Q: The target is an AAA+ ATPase domain-containing protein from Candidatus Lokiarchaeota.

Target sequence: MSVKILITGPPRSGKSTLISKLINFCSQKEHNIYGFITPEVKKDDRRLGFDVQELDTKKRYKLARVGSYTTQFKLGKYHVFIEEFEKIISHLDSLDFKPVDIIFLDEIGKMELYSEKFQNFIRRIFQTNINIVATIGQKLHHPLKKFVLSNPNIKFFTVTRENQEFIYQNIITALKQANKI

Starting minibinder: SEERRAILLDMLLQIAQQMISQSNFSIEKKRELNEEVYDVIEEGRENGQSVAAVMAKLAAILIKAIEEQ

In silico complex, binder last:
Amino acid sequence: MSVKILITGPPRSGKSTLISKLINFCSQKEHNIYGFITPEVKKDDRRLGFDVQELDTKKRYKLARVGSYTTQFKLGKYHVFIEEFEKIISHLDSLDFKPVDIIFLDEIGKMELYSEKFQNFIRRIFQTNINIVATIGQKLHHPLKKFVLSNPNIKFFTVTRENQEFIYQNIITALKQANKI
Amino acid sequence: SEERRAILLDMLLQIAQQMISQSNFSIEKKRELNEEVYDVIEEGRENGQSVAAVMAKLAAILIKAIEEQ
Repeated sequence: MSVKILITGPPRSGKSTLISKLINFCSQKEHNIYGFITPEVKKDDRRLGFDVQELDTKKRYKLARVGSYTTQFKLGKYHVFIEEFEKIISHLDSLDFKPVDIIFLDEIGKMELYSEKFQNFIRRIFQTNINIVATIGQKLHHPLKKFVLSNPNIKFFTVTRENQEFIYQNIITALKQANKI
Repeated sequence: SEERRAILLDMLLQIAQQMISQSNFSIEKKRELNEEVYDVIEEGRENGQSVAAVMAKLAAILIKAIEEQ
């Protein structure tokens, strides 16, 4: 009886902060934590882009950068390094997940979905009995958004600056009910 | 505002999915209902429908599903 937790919200609603709190809570339990987060890369308080970091190995790769690059994919001012991101997906594909494990995906977003390998990974893992906690863009326009949000074990949360603690407690409750955490 | 409306539509989807999740419907029916409510929300978002109009459509879907059970 897995749970698929999907978190959305407007920009700067605290989705990344909420994910960090959930990862910290789950890491203090007898669970293996897998997946990735997307740390911001800054210089002199200016955002240069994003990395992506594997949760189990702590390996960190370039996801997006402003500047002079030649990449297949771009989003706004960012060059998107899909081949770097797909190293994480290859790692996740190599793992043998247990039902008590939790996969964190921050974020199922437009940049990440340029990866066909990631799209295939999402289609596969959402059909398994594995617990998933993911963030998804409020304005994301992609067929996979409907696919993940149609999952029969879906628990969908809209975070705002005002409700983050309430949402956190509800997610903790859902995780405890699914895997008796 | 458009920001507030977007948040309210997402919250309606959240509420509808929670009701479906807690129901006695089969796994197959739950997936079908989740797809249907998602389509109503996104149609409402794309066509600028009011939150009230979208809510009425969601209620009709859920009531019909319960009556067919």

All structures and binding effects here are a model's predictions, plausible but unmeasured.

The first candidate puts glutamate in place of the binder's Asp10, in helix 1, which hydrogen-bonds to target Gln138 and touches Phe156 and Thr158. What happens?

A: Predicted binding is essentially unchanged, so the starting design remains the baseline. The binder shifts, and Glu10 meets target Phe157 and hydrogen-bonds to the Thr158 backbone, perhaps offsetting the lost contacts.

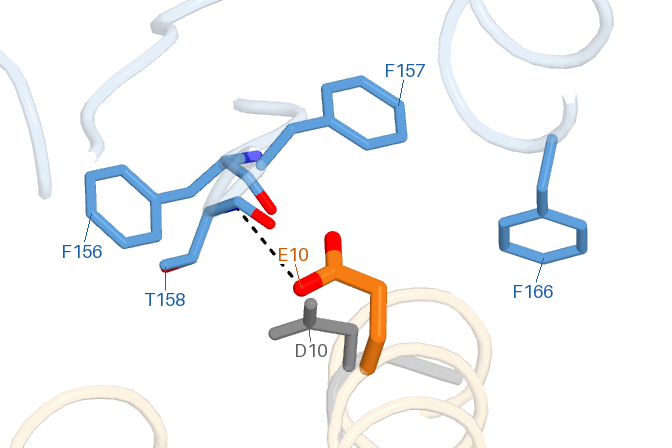
Glutamate (orange) in place of Asp10 (gray, overlaid on the new pose), with target Phe156, Phe157, Thr158 and Phe166 (blue). Each close-up shows one of several predicted models, with close polar atoms joined by dashes; the text goes by what most predictions agree on, which may be fewer bonds.

Q: What about alanine in place of Ile7, which rests against target Pro10?

A: This candidate is expected to be a weaker binder. Ala7 makes no lasting contact, probably because a methyl group is too short to cover the proline ring.

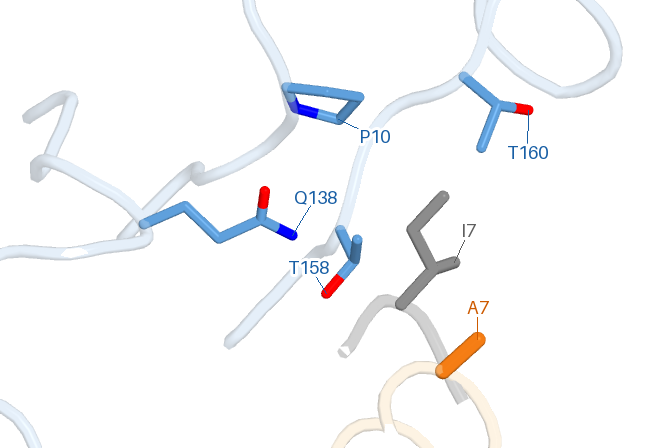
Alanine in place of Ile7, with target Pro10, Gln138, Thr158 and Thr160.

Q: In helix 2, Tyr38 lies against target Lys145, Lys146 and Leu149. How does arginine fare in its place?

A: A much weaker binder is expected, and no reliable binding arrangement emerges. The swap likely sacrifices ring packing while bringing positive charge toward two lysines.

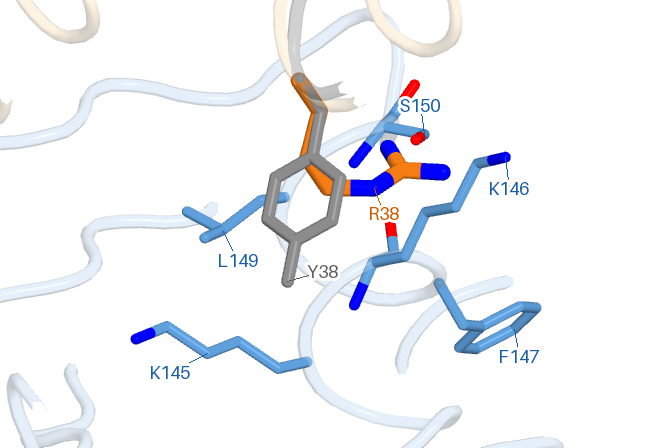
Arginine in place of Tyr38, overlaid on the baseline pose, with target Lys145, Lys146 and Leu149.

Q: And glutamate in place of Arg31, which only grazes target Ser150 and Pro152?

A: That is expected to be a far weaker binder, with no dependable placement on the target. Such light contacts don't explain the loss, though the charge reversal may matter.

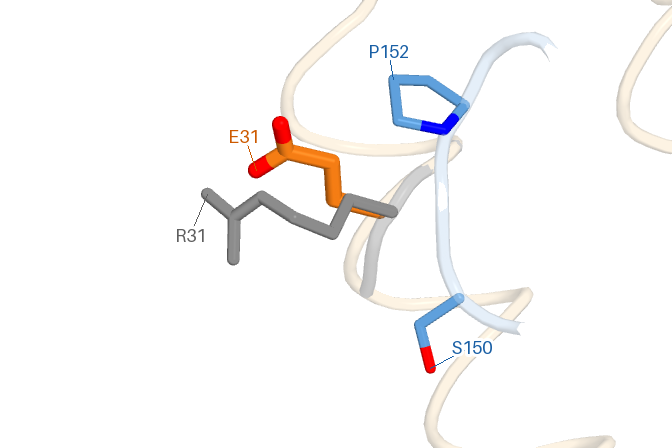
Glutamate in place of Arg31, overlaid on the baseline pose, with target Ser150 and Pro152.

Q: Glu35 sits against target Lys146 and Ser150. What does tyrosine do in its place?

A: Predicted binding drops sharply. Tyr35 touches the same two residues, so the contacts give no explanation, but losing negative charge beside the lysine is a possible cause.

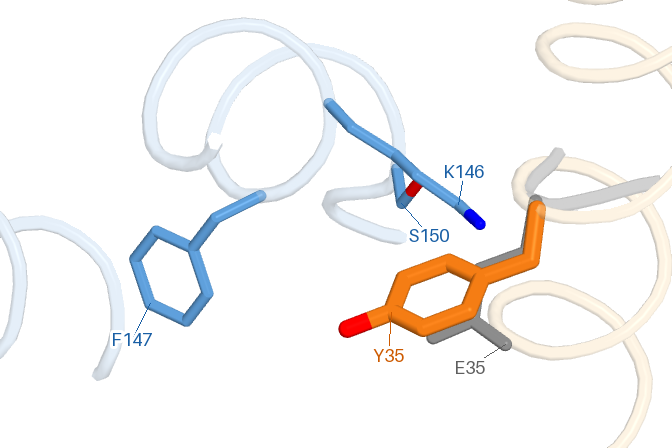
Tyrosine in place of Glu35, with target Lys146, Phe147 and Ser150.

Q: Asn34 touches target Ser150 and hydrogen-bonds to the Asn151 backbone. Suppose aspartate takes its place?

A: The candidate is expected to be a much weaker binder, and its position becomes uncertain. Asparagine's amide can donate a hydrogen bond to a backbone carbonyl, whereas aspartate cannot and would probably be repelled.

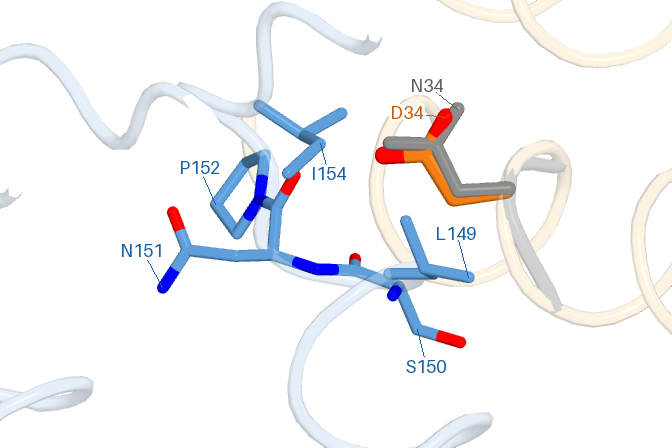
Aspartate in place of Asn34, overlaid on the baseline pose, with target Ser150, Asn151 and Pro152.

Q: How about isoleucine in place of Asp39, which forms a salt bridge with target Lys146?

A: A weaker binder is expected. Ile39 finds no regular partner, and the binder shifts, losing helix 1 contacts with target Pro10 and Gln138. The salt bridge may help hold the whole binder in position.

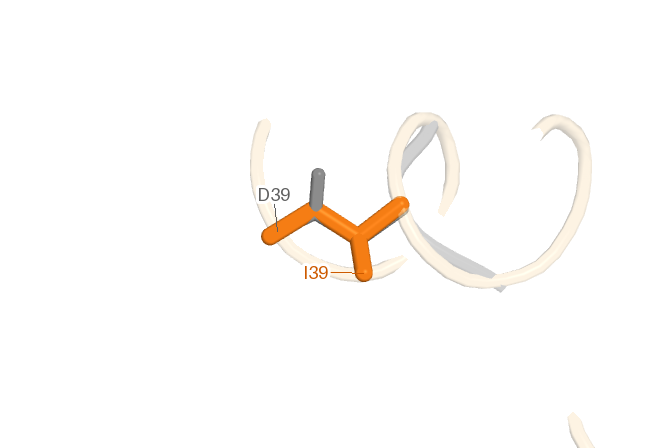
Isoleucine in place of Asp39, with the old binder overlaid on the new pose and no target residue near enough to draw.

Q: In helix 1, Met11 leans on target Thr158. What comes of asparagine in its place?

A: Expected binding stays about level, and the baseline stands. Asn11 only brushes Thr158, suggesting that methionine's packing contributes little.

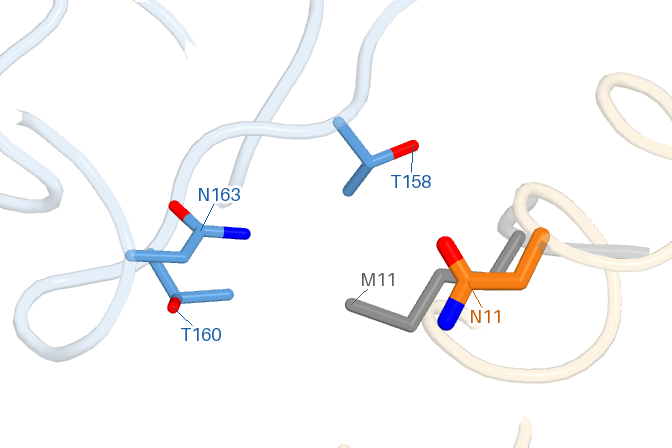
Asparagine in place of Met11, with target Thr158, Thr160 and Asn163.

Q: What about asparagine in place of Tyr38, the ring against target Lys145, Lys146 and Leu149?

A: This is expected to be a far weaker binder. Asn38 hydrogen-bonds to the Leu149 backbone, but the packing disappears and the binder shifts. A small polar group apparently cannot replace a broad ring lying against leucine and the lysines' carbon chains.

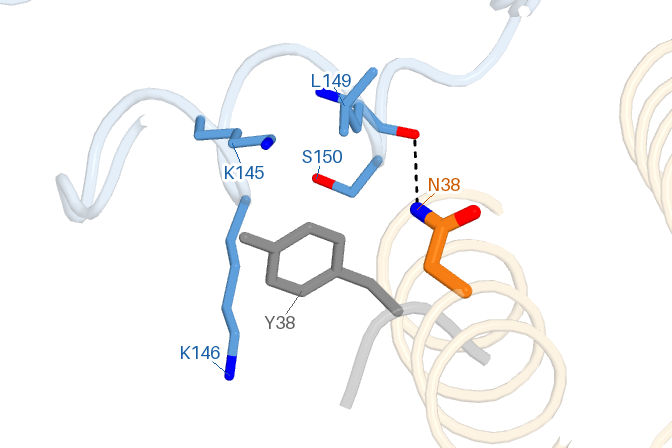
Asparagine in place of Tyr38, with target Lys145, Lys146, Leu149 and Ser150.

Q: And glutamine in place of Arg31, at the fringe of target Ser150 and Pro152?

A: Again, a much weaker binder is expected. It docks differently, with Gln31 touching target Thr57 and Lys58 and hydrogen-bonding to the Asp56 backbone. Since a neutral replacement also suffers, arginine's charge or length may matter in ways its contacts don't reveal.

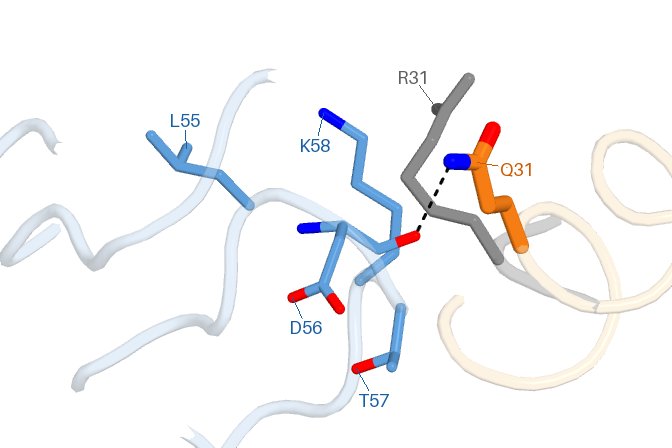
Glutamine in place of Arg31, with the old binder overlaid on the new pose, beside target Asp56, Thr57 and Lys58.

Q: Lys30 rests on target Pro152. How does methionine do in its place?

A: Binding is predicted to weaken greatly. Met30 still touches Pro152, leaving the cause unclear. Binder Gln14 does lose its hydrogen bond to the target's Thr158 backbone, but that also happens in candidates with unchanged predictions.

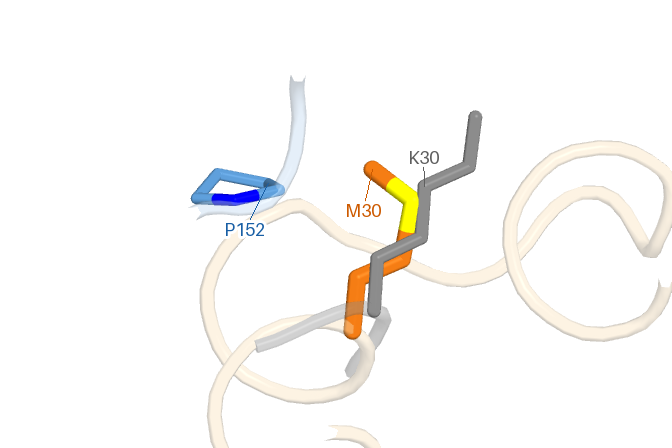
Methionine in place of Lys30, with target Pro152.

Q: What follows from phenylalanine in place of Glu35, beside target Lys146 and Ser150?

A: It is expected to be a far weaker binder. Like tyrosine, Phe35 keeps both contacts, which suggests that this spot prefers an acid to a bulky ring.

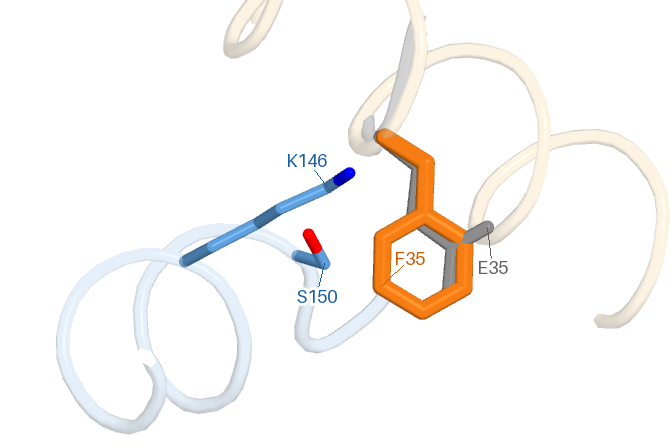
Phenylalanine in place of Glu35, with target Lys146 and Ser150.

Q: Early in helix 1, Glu3 hardly reaches target Pro10. What if phenylalanine takes its place?

A: The prediction is for a weaker binder. Phe3 settles against Pro10, while binder Gln14 loses touch with target Phe157. The added contact brings no net benefit, for no obvious reason.

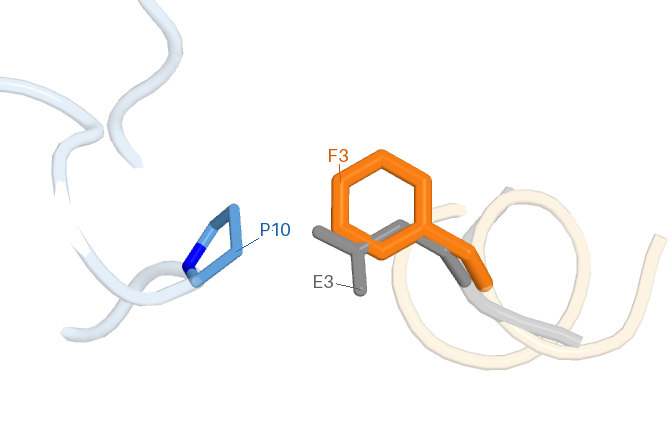
Phenylalanine in place of Glu3, with target Pro10.

Q: And methionine in place of Asp39, the salt-bridge partner of target Lys146?

A: This candidate is expected to be a weaker binder. Met39 holds no contact, and the binder shifts much as with isoleucine. Two different nonpolar replacements behaving alike point to the missing charge.

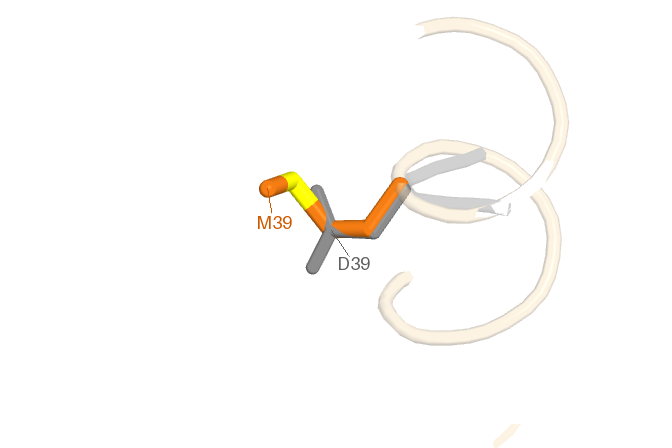
Methionine in place of Asp39, with the old binder overlaid on the new pose and no target residue near enough to draw.

Q: In helix 1, Gln17 hydrogen-bonds to the target's Leu149 backbone and touches Ile154. What does aspartate do in its place?

A: A much weaker binder is expected. Asp17 keeps the Ile154 contact without the hydrogen bond, and its charge is probably costly in these largely nonpolar surroundings.

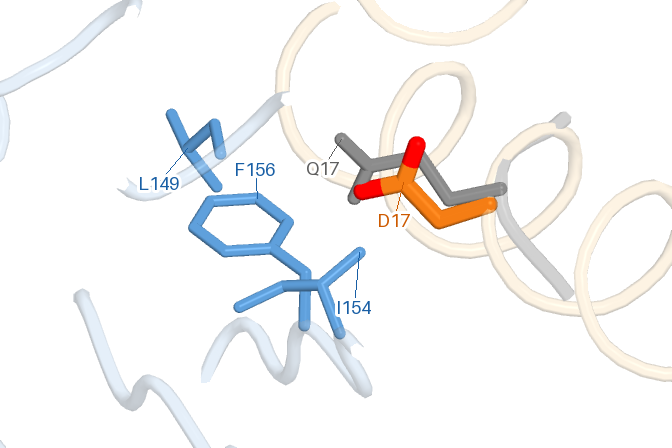
Aspartate in place of Gln17, with target Leu149, Ile154 and Phe156.

Q: How does phenylalanine fare in place of Tyr38, against target Lys145, Lys146 and Leu149?

A: It is expected to be a stronger binder and becomes the baseline. Phe38 keeps all three contacts, and binder Asn34 gains a hydrogen bond to the target's Ser150 backbone. The ring seems to be what counts, while tyrosine's hydroxyl may be awkward to bury.

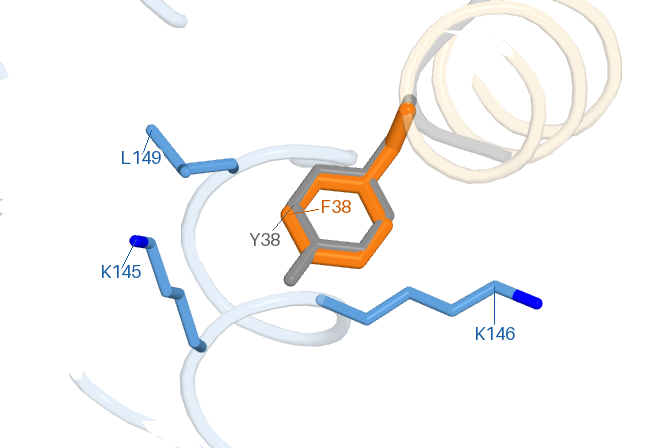
Phenylalanine in place of Tyr38, with target Lys145, Lys146 and Leu149.

Q: With Phe38 carried forward, what about leucine in place of Gln17, which touches target Ile154 and hydrogen-bonds to the Leu149 backbone?

A: A stronger binder is expected, so the baseline now holds both swaps. Leu17 trades those contacts for packing against target Phe156. Binder Asp10 gains a backbone hydrogen bond with target Thr158, and binder Glu46 hydrogen-bonds to target His141. Given aspartate's result, nonpolar character seems more valuable here than glutamine's hydrogen bond.

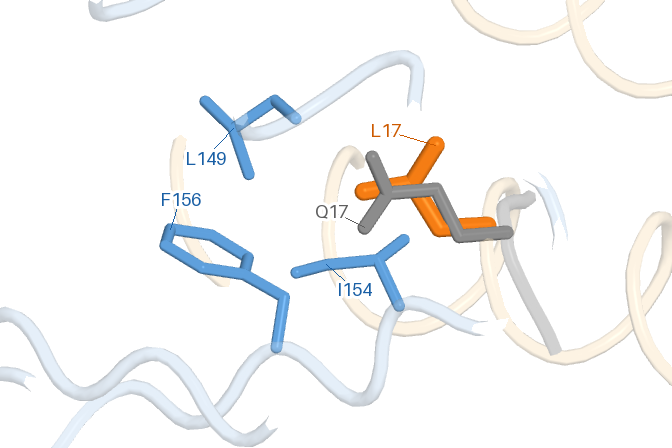
Leucine in place of Gln17, with target Leu149, Ile154 and Phe156.

Q: Asp10 now touches target Thr8 and Thr158, hydrogen-bonds to Gln138, and makes that backbone bond with Thr158. What happens with threonine in its place?

A: It is expected to be a weaker binder than the baseline. Thr10 touches target Phe156 and Thr158 but makes neither hydrogen bond, and binder Ile7, Met11 and Glu46 lose contacts too. Since glutamate was tolerated in the starting design, an acid or a longer hydrogen-bonding reach may be what helps.

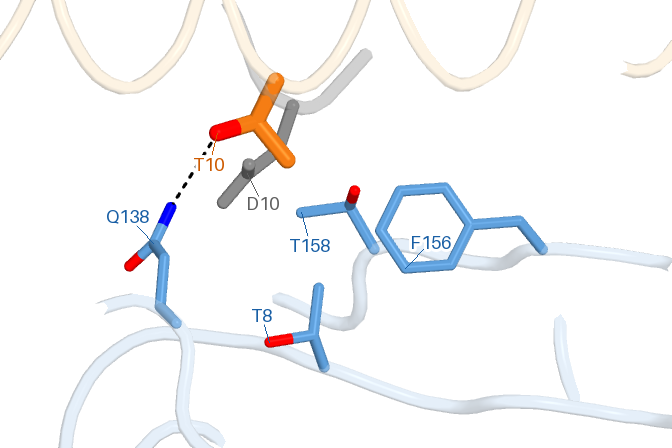
Threonine in place of Asp10, with target Thr8, Gln138, Phe156 and Thr158.

Q: Which design comes out best overall?

A: The one with leucine in place of Gln17 and phenylalanine in place of Tyr38. It is expected to be a much stronger binder than the starting design, and its interface is confidently predicted.

Final sequence: SEERRAILLDMLLQIALQMISQSNFSIEKKRELNEEVFDVIEEGRENGQSVAAVMAKLAAILIKAIEEQ

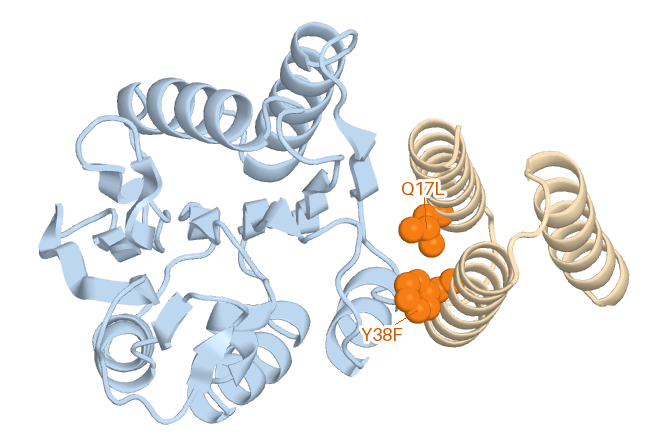
The final complex, with the target pale blue, the binder pale orange, and the changed side chains, Leu17 and Phe38, as orange spheres.

Q: What does this target want from a binder?

A: The predictions favor two helices with nonpolar anchors: leucine at binder position 17 against target Phe156, phenylalanine at 38 against target Lys145, Lys146 and Leu149, and isoleucine at 7 over target Pro10. Binder Leu13, Gln14 and Ile27 also line the interface, though they are untested.

Around these, the predictions favor acids at binder positions 35 and 39 near target Lys146, an acid at 10 near target Thr158, and asparagine at 34 to hydrogen-bond with the target backbone. Binder Lys30 and Arg31 are best kept despite their modest contacts, while position 11 appears more forgiving.

They disfavor aspartate at 17 or 34, arginine or asparagine at 38, aromatic rings at 3 or 35, nonpolar residues at 39, alanine at 7 and threonine at 10.